# Tuning a helical minibinder against a CdiI immunity protein

The target is a CdiI immunity protein domain-containing protein from Psychrobacter, and the sequence used here may represent a single domain. Its binding site spans helices, strands and loops, with aromatic side chains lying among charged ones.

Target sequence: MSVFSTSYITSPEEGDECISFDYSEFAGRGFIKLLEEAILDPYPEIFNKIIDSKCVEFFPYHEFYRLDRNEIKLVIKKIDEYLIKNTADSKAEVYAKDIWEKGLRTELIKNYLSN

Starting minibinder, 64 residues: SLESVREIKDRLQRENPGLSADDPARMLKDQAIRLIEENAGDGKALNRIFIELRNAIREVLHAA

Co-folded model of the target and the binder:
């Protein structure tokens, strides 16, 4: 097994009921770069909940379960705005865009915004 | 039988006194790959390994 990056939609402490997406390390780090560019400046506290700066070199994981509903709304807004304004040119950027558009965005809405 | 993540961390620290925090953290990740491989397909076990490994690496890096 060579999966080294994961988006955790819900807490991994839920075990088999945890909702998550697994990626290659390359794709998952590409998504971290996207998060840096979209979220870090306006919402550094939100970014630091998603990405553990001490562990990111070793575990490029995205911990969305640490956010509340309003923080999820802000993340979705900022990523959407970023992708409208910026073309994905590099391979890493294309993978990061695909992570967002091909599942992650929908699952975040489903789990946090669809009451 | 396989060591837990905590046992691996403790052994690496005991066997490698004086190394920088980055060396034990990298070694810990590398040795935990066997736990990940042995628990492939068991989402509950993999999630526990994630929590333990993340916490163990944080302890190594923050305590250094």
């Amino acid at each position: 097994m060579s999966v080294f990056s994961t988006s955790y939609i819900t807490s991994p402490e839920e075990g088999d009921e945890c909702i998550s997406f697994d990626y290659s390390e390359f794709a998952g780090r590409g998504f971290i770069k996207l998060l840096e560019e979209a979220i870090l400046d306006p919402y550094p506290e939100i970014f630091n909940k998603i990405i553990d700066s001490k562990c990111v070199e070793f575990f490029p994981y995205h911990e969305f379960y640490r956010l509340d509903r309003n923080e999820i709304k802000l993340v979705i807004k900022k990523i959407d705005e970023y992708l409208i304004k910026n073309t994905a040119d590099s391979k890493a950027e294309v993978y990061a865009k695909d992570i967002w558009e091909k599942g992650l965005r929908t699952e975040l809405i489903k789990n946090y915004l669809s009451n | 039988s396989l060591e837990s993540v905590r046992e691996i961390k403790d052994r690496l620290q005991r066997e490698n006194p004086g190394l920088s925090a980055d060396d034990p953290a990298r070694m810990l990740k590398d040795q935990a790959i066997r736990l990940i491989e042995e628990n492939a397909g068991d989402g509950k076990a993999l999630n526990r390994i994630f929590i333990e490994l993340r916490n163990a690496i944080r302890e190594v890096l923050h305590a250094a």

Binder helices 2 and 3 face the site, which includes target Y8, F58, F59 and Y61 and the acidic target residues D52, E57 and E63. All structures and binding effects described here are predictions, not measurements, and may be mistaken. Each design is made from and compared with the current lead, initially the starting sequence, and its replacements carry forward only if it becomes the lead.

## Design 1: A40I

A40I enlarges a binder loop residue that only grazes target M1. The design ranks worse, and its placement on the target is uncertain. A β-branched side chain may suit the loop poorly, but so slight a contact explains little.

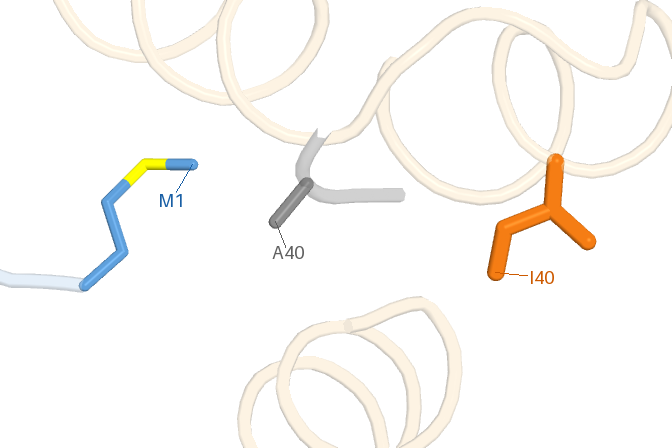
A40I overlaid on the earlier pose near target M1, with the old side chain gray, the new one orange and target residues blue. These views use one predicted model apiece and draw its polar contacts as dashes; the text follows the consensus of the predictions, so the two can differ.

## Design 2: F50H and I57K

Two replacements put polar side chains into helix 3. F50H alters a ring resting against target Y8, P12 and Y61, while I57K alters a contact with target F58 and F59. The pair ranks worse, with no dependable model of the complex. Burying polar groups against these residues is probably costly, though neither replacement can be singled out.

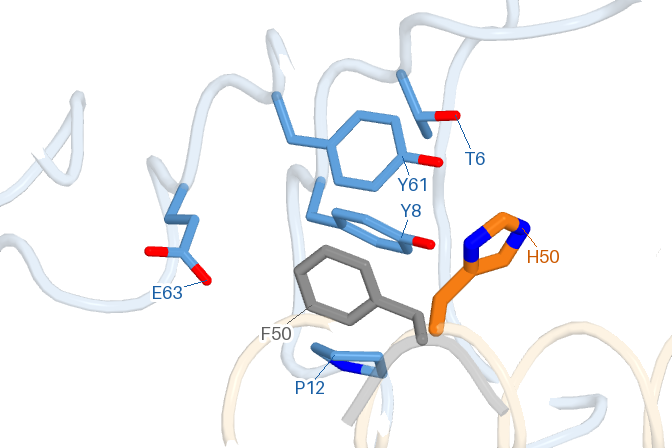
F50H overlaid on the earlier pose, with target Y8, P12 and Y61.

## Design 3: I51M

Binder I51, in helix 3, lies against target P12 and E13. With I51M, the design ranks worse and has no clear docking position. Methionine is also hydrophobic, but its longer, more flexible chain may fit less snugly.

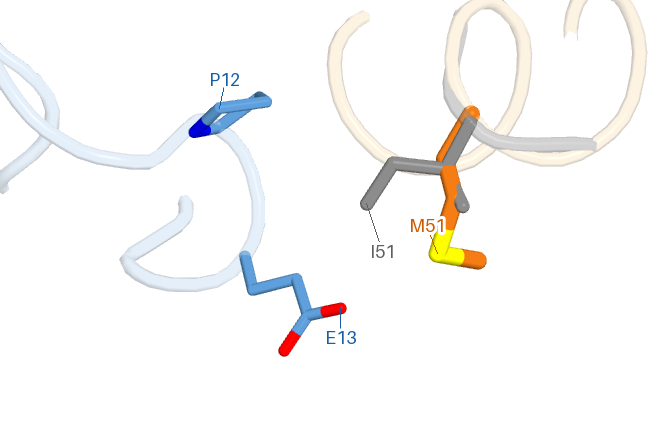
I51M overlaid on the earlier pose beside target P12 and E13.

## Design 4: A25G and L46F

A25G removes a helix 2 methyl group that meets target F58, and L46F enlarges a helix 3 residue that brushes target M1. Together they rank worse, leaving the new contacts unresolved. Glycine may loosen the helix, or phenylalanine may crowd its neighbors.

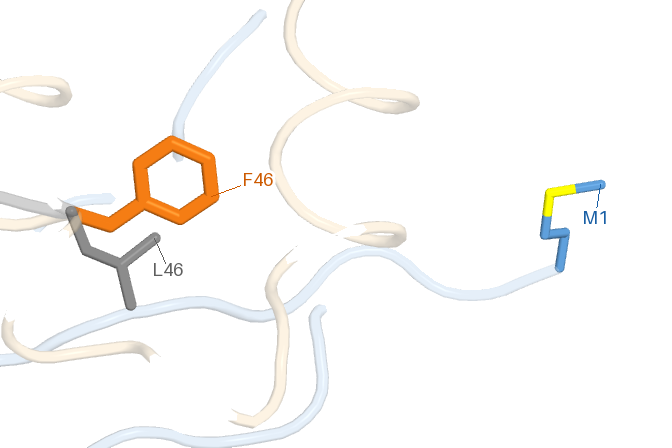
L46F near target M1.

## Design 5: I57L

I57L exchanges isomers at the helix 3 position touching target F58 and F59. This design ranks far better and becomes the current lead.

L57 touches the same rings, but the surrounding interface shifts. Binder K29 and I36 gain contact with target F4, and binder F50 with target V3, while K29 loses its hydrogen bond to the backbone of target F58. Leucine branches farther from the backbone and favors helices more than isoleucine does, which may let both binder helices settle more closely onto the aromatic surface.

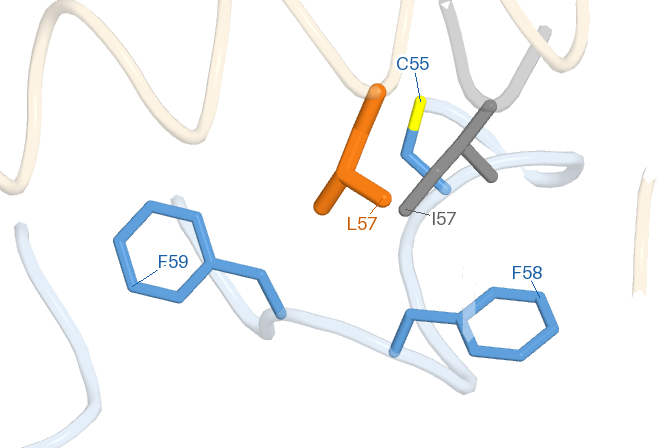
I57L with target C55, F58 and F59.

## Design 6: R54V

R54V shortens a helix 3 arginine that lies along target Y8, P12, F59 and Y61, forms a salt bridge with target E63 and hydrogen-bonds to target Y65. The result ranks far worse and cannot be placed reliably. Valine presumably replaces neither the long packing surface nor the charged tip.

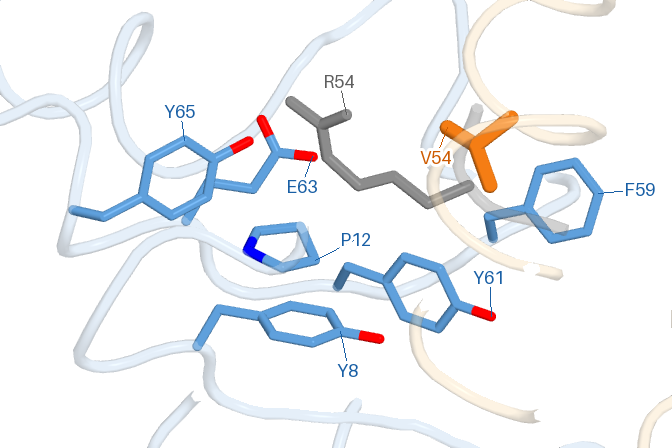
R54V among target Y8, P12, F59, Y61, E63 and Y65.

## Design 7: L61P

Near the end of helix 3, L61P replaces a leucine nestled against target K54, C55 and F58. It ranks far worse, and no trustworthy arrangement emerges. Proline lacks a backbone amide hydrogen, so it probably distorts the helix as well as giving up leucine's packing.

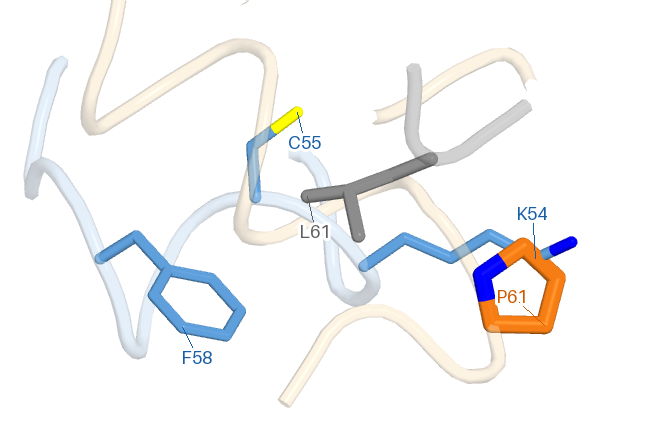
L61P overlaid on the earlier pose, with target K54, C55 and F58.

## Design 8: F50I

In the current lead, binder F50 touches target V3, F4, D22 and F59, and its backbone hydrogen-bonds to target Y8. The replacement F50I ranks far worse, with the binding geometry left in doubt. Hydrophobicity alone seems insufficient, perhaps because isoleucine cannot cover the same area as a flat ring.

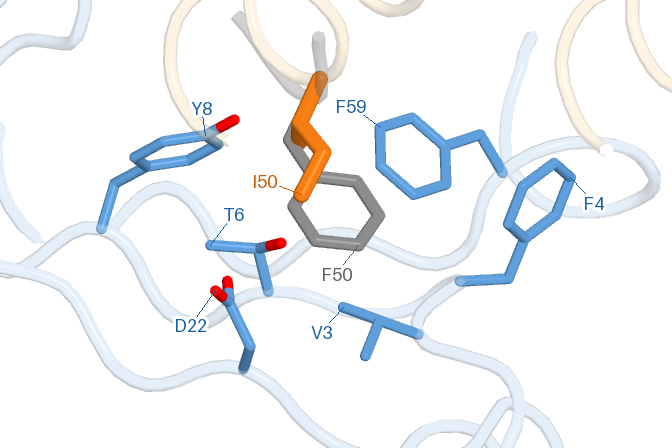
F50I with target V3, F4, Y8, D22 and F59.

## Design 9: H62N

H62N changes a helix 3 histidine that hydrogen-bonds to target D52 and leans on target K54. The design ranks far worse and yields no reliable contacts. Asparagine can also form hydrogen bonds, but may lack the reach and packing surface of the ring.

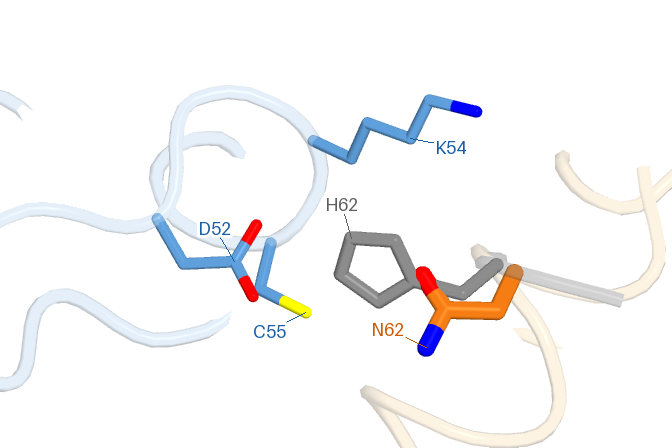
H62N overlaid on the earlier pose near target D52, K54 and C55.

## Design 10: I33V

I33V trims one carbon from a helix 2 residue touching target F4. The ranking is essentially unchanged, so the current lead keeps isoleucine. Valine still reaches target F4, suggesting that the extra carbon contributes little.

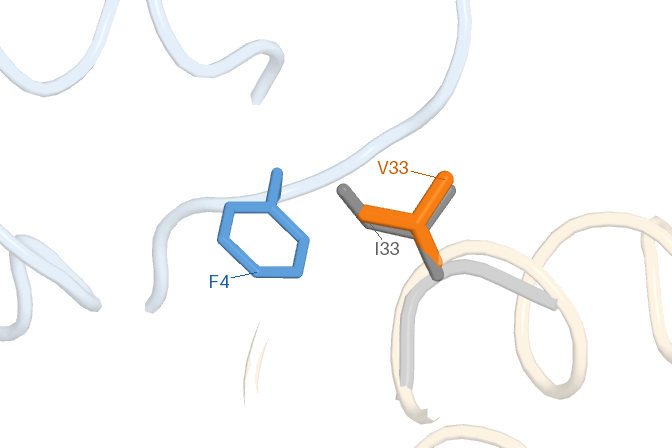
I33V beside target F4.

## Design 11: I51F

I51F introduces a ring where the binder's isoleucine now meets target Y8, P12 and G15. This ranks far worse, without a well-defined complex. Since methionine also fares poorly here, the space beside the target backbone may favor a compact side chain.

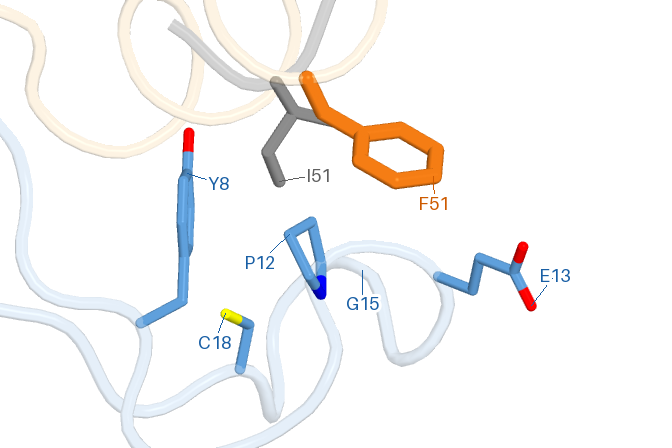
I51F with target Y8, P12, E13, G15 and C18.

## Design 12: R26E

R26E reverses a helix 2 charge that pairs with target E57, on a side chain that also contacts target F58. The reversal ranks far worse, and the binder's position becomes uncertain. Repulsion from target E57 is a likely cause.

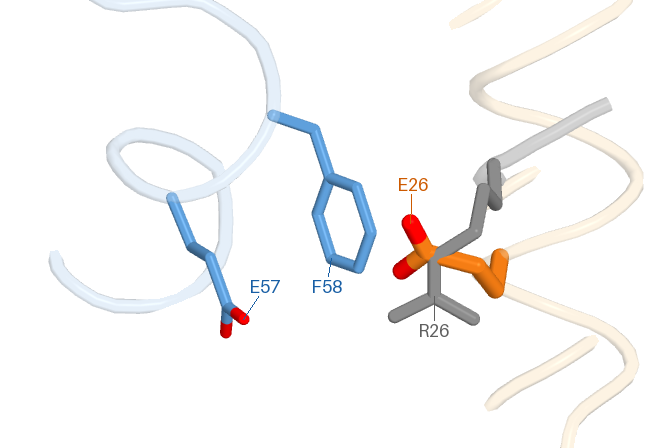
R26E near target E57 and F58.

## Design 13: K29E

Binder K29, in helix 2, lies across target F4 and F58 and forms a salt bridge with target E25, although the positive target R29 is also close. K29E ranks far worse, giving no convincing docked structure. Any attraction to target R29 apparently fails to offset repulsion from target E25 and the loss of lysine's long hydrocarbon stem.

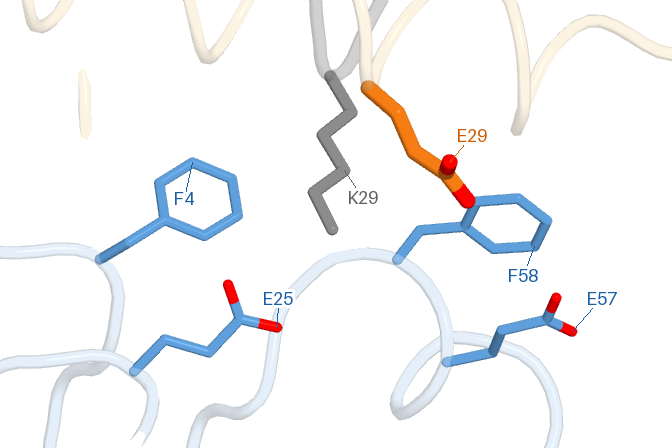
K29E overlaid on the earlier pose, with target F4, E25, E57 and F58.

## Design 14: A25R

A25R puts a long, charged side chain where a helix 2 alanine abuts target F58. The design ranks far worse, and its contacts cannot be assigned with confidence. The helix probably approaches the ring too closely to leave room for arginine.

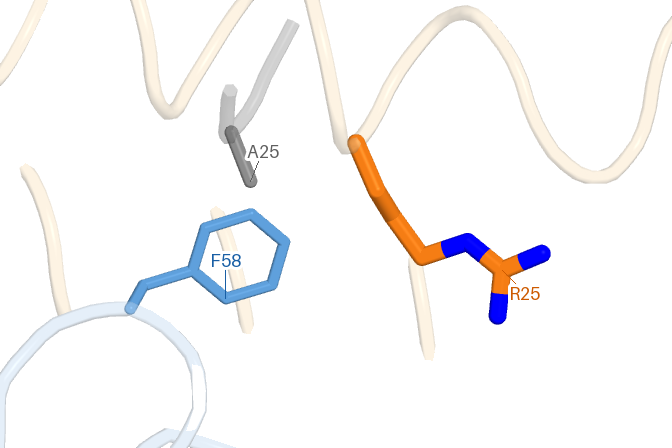
A25R beside target F58.

## Design 15: I8Y and D23E

I8Y in helix 1 and D23E in helix 2 replace binder residues with no persistent target contact. The combination ranks far better and takes over as the current lead. Neither new residue engages the target consistently, so contacts do not explain the gain. The binder's own fold may benefit, but the two contributions cannot be separated.

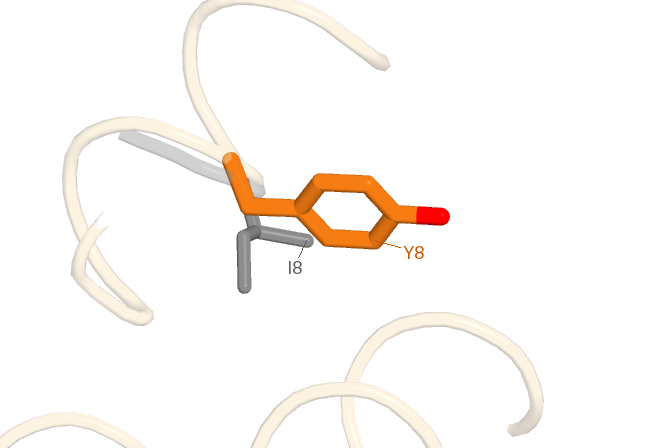
I8Y, with no target residue near enough to draw.

## Design 16: F50A

F50A removes the binder ring lying against target V3, F4, D22 and F59. It ranks worse than the current lead. Alanine retains only target F4 and F59. Binder K29, I33 and L53 lose contact with target F4, while binder I33 and I36 pick up target V3. The ring therefore appears to organize the packing around it.

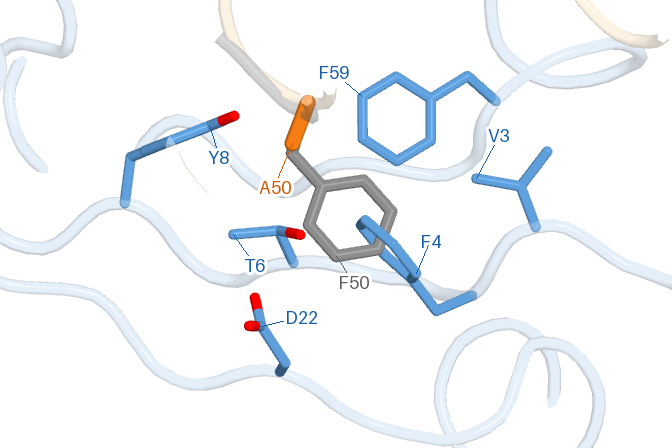
F50A with target V3, F4, Y8, D22 and F59.

## Design 17: F50L and I51N

F50L replaces that same ring, and I51N makes the neighboring binder residue, which touches target P12 and G15, polar. The pair ranks worse.

L50 keeps target F4 and F59, N51 touches target P12 and hydrogen-bonds to target Y8, and binder L46 reaches target V3. However, binder N47 loses its hydrogen bond to the backbone of target G15, and binder R48 its salt bridge with target D16. The losses may outweigh the gains, though neither replacement is isolated.

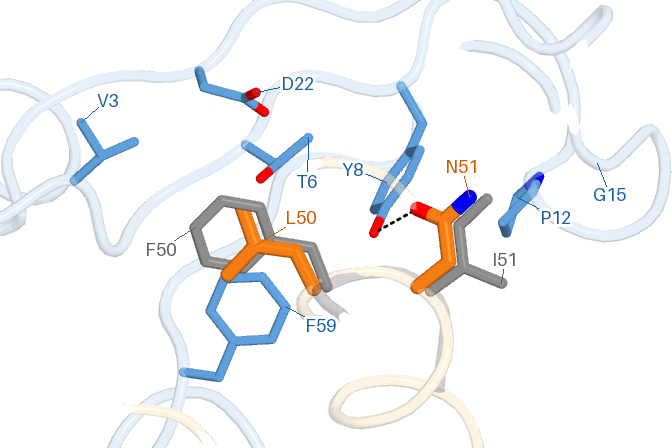
F50L and I51N with target V3, Y8, P12, G15 and F59.

## Design 18: I36T and R54N

I36T changes a helix 2 contact with target M1 and F4. R54N shortens the arginine that rests on target P12, F59 and Y61 and bonds to target E63 and Y65, close to the like charge of target R66. This design ranks worse.

T36 only skims target V3 and F4, and N54 touches and hydrogen-bonds to target Y61 alone. Binder A32 gains target F4, while binder K29 sits near the positive target R29. Losing arginine's reach would fit the R54V result, but threonine may also contribute.

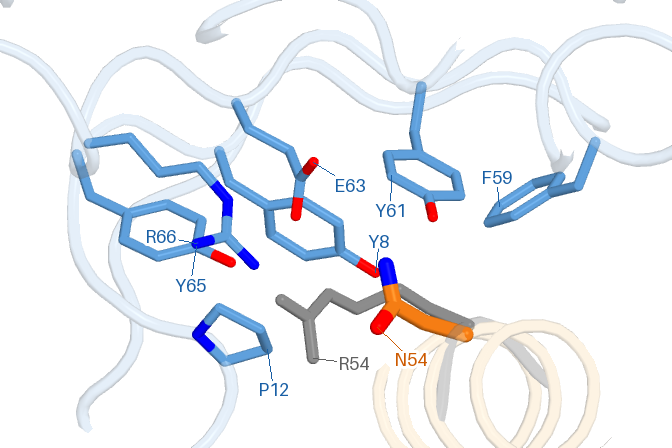
R54N among target P12, F59, Y61, E63, Y65 and R66.

## Design 19: P24I

P24I replaces a proline early in helix 2 that has no lasting contact with the target. The design ranks better and becomes the current lead. Isoleucine makes no regular contact either, so the interface offers no explanation. A change in the local backbone is one possibility.

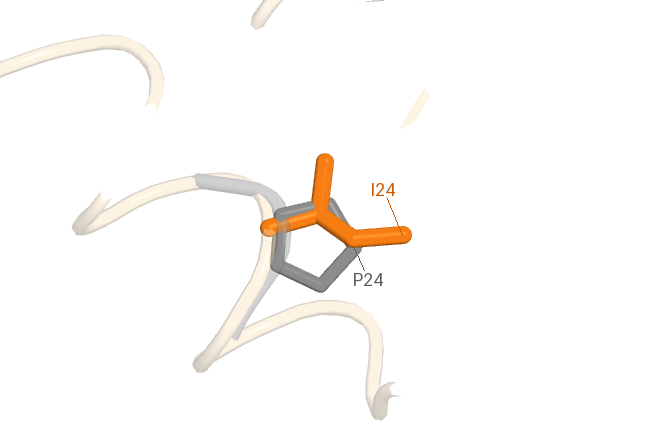
P24I, with no target residue within drawing distance.

## What this target wants from a binder

Design 19 is the best overall. It carries I8Y, D23E, P24I and I57L, and ranks far better than the start in predicted binding.

Final sequence: SLESVREYKDRLQRENPGLSADEIARMLKDQAIRLIEENAGDGKALNRIFIELRNALREVLHAA

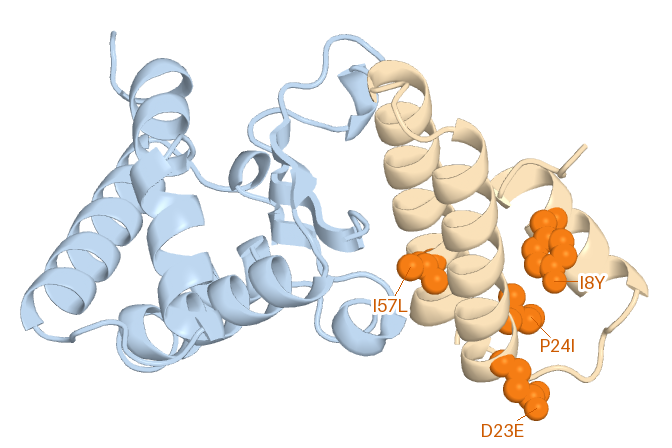
The final complex, with the target pale blue, the binder pale orange and side chains that differ from the start as orange spheres.

The predictions favor a closely fitted hydrophobic face over target F4, F58 and F59. On the binder, this means leucine at 57 and 61, phenylalanine at 50 and a small alanine at 25, supported by L53, I36 and either isoleucine or valine at 33. Beside target P12 and G15, they favor a compact isoleucine at binder position 51.

Around that face, the models favor basic or hydrogen-bonding side chains that reach the target's acids. Binder K29 pairs with target E25, R54 with target E63 and H62 with target D52, and arginine is preferred to glutamate at 26, near target E57. Binder N47, R48 and R58 add polar contacts, although they are never varied. Away from the interface, the rankings favor binder Y8 and E23 together, along with I24.

The predictions argue against acidic residues at binder positions 26 and 29, extra bulk at 25 or 51, smaller side chains at 50, 54 or 62, and proline at 61.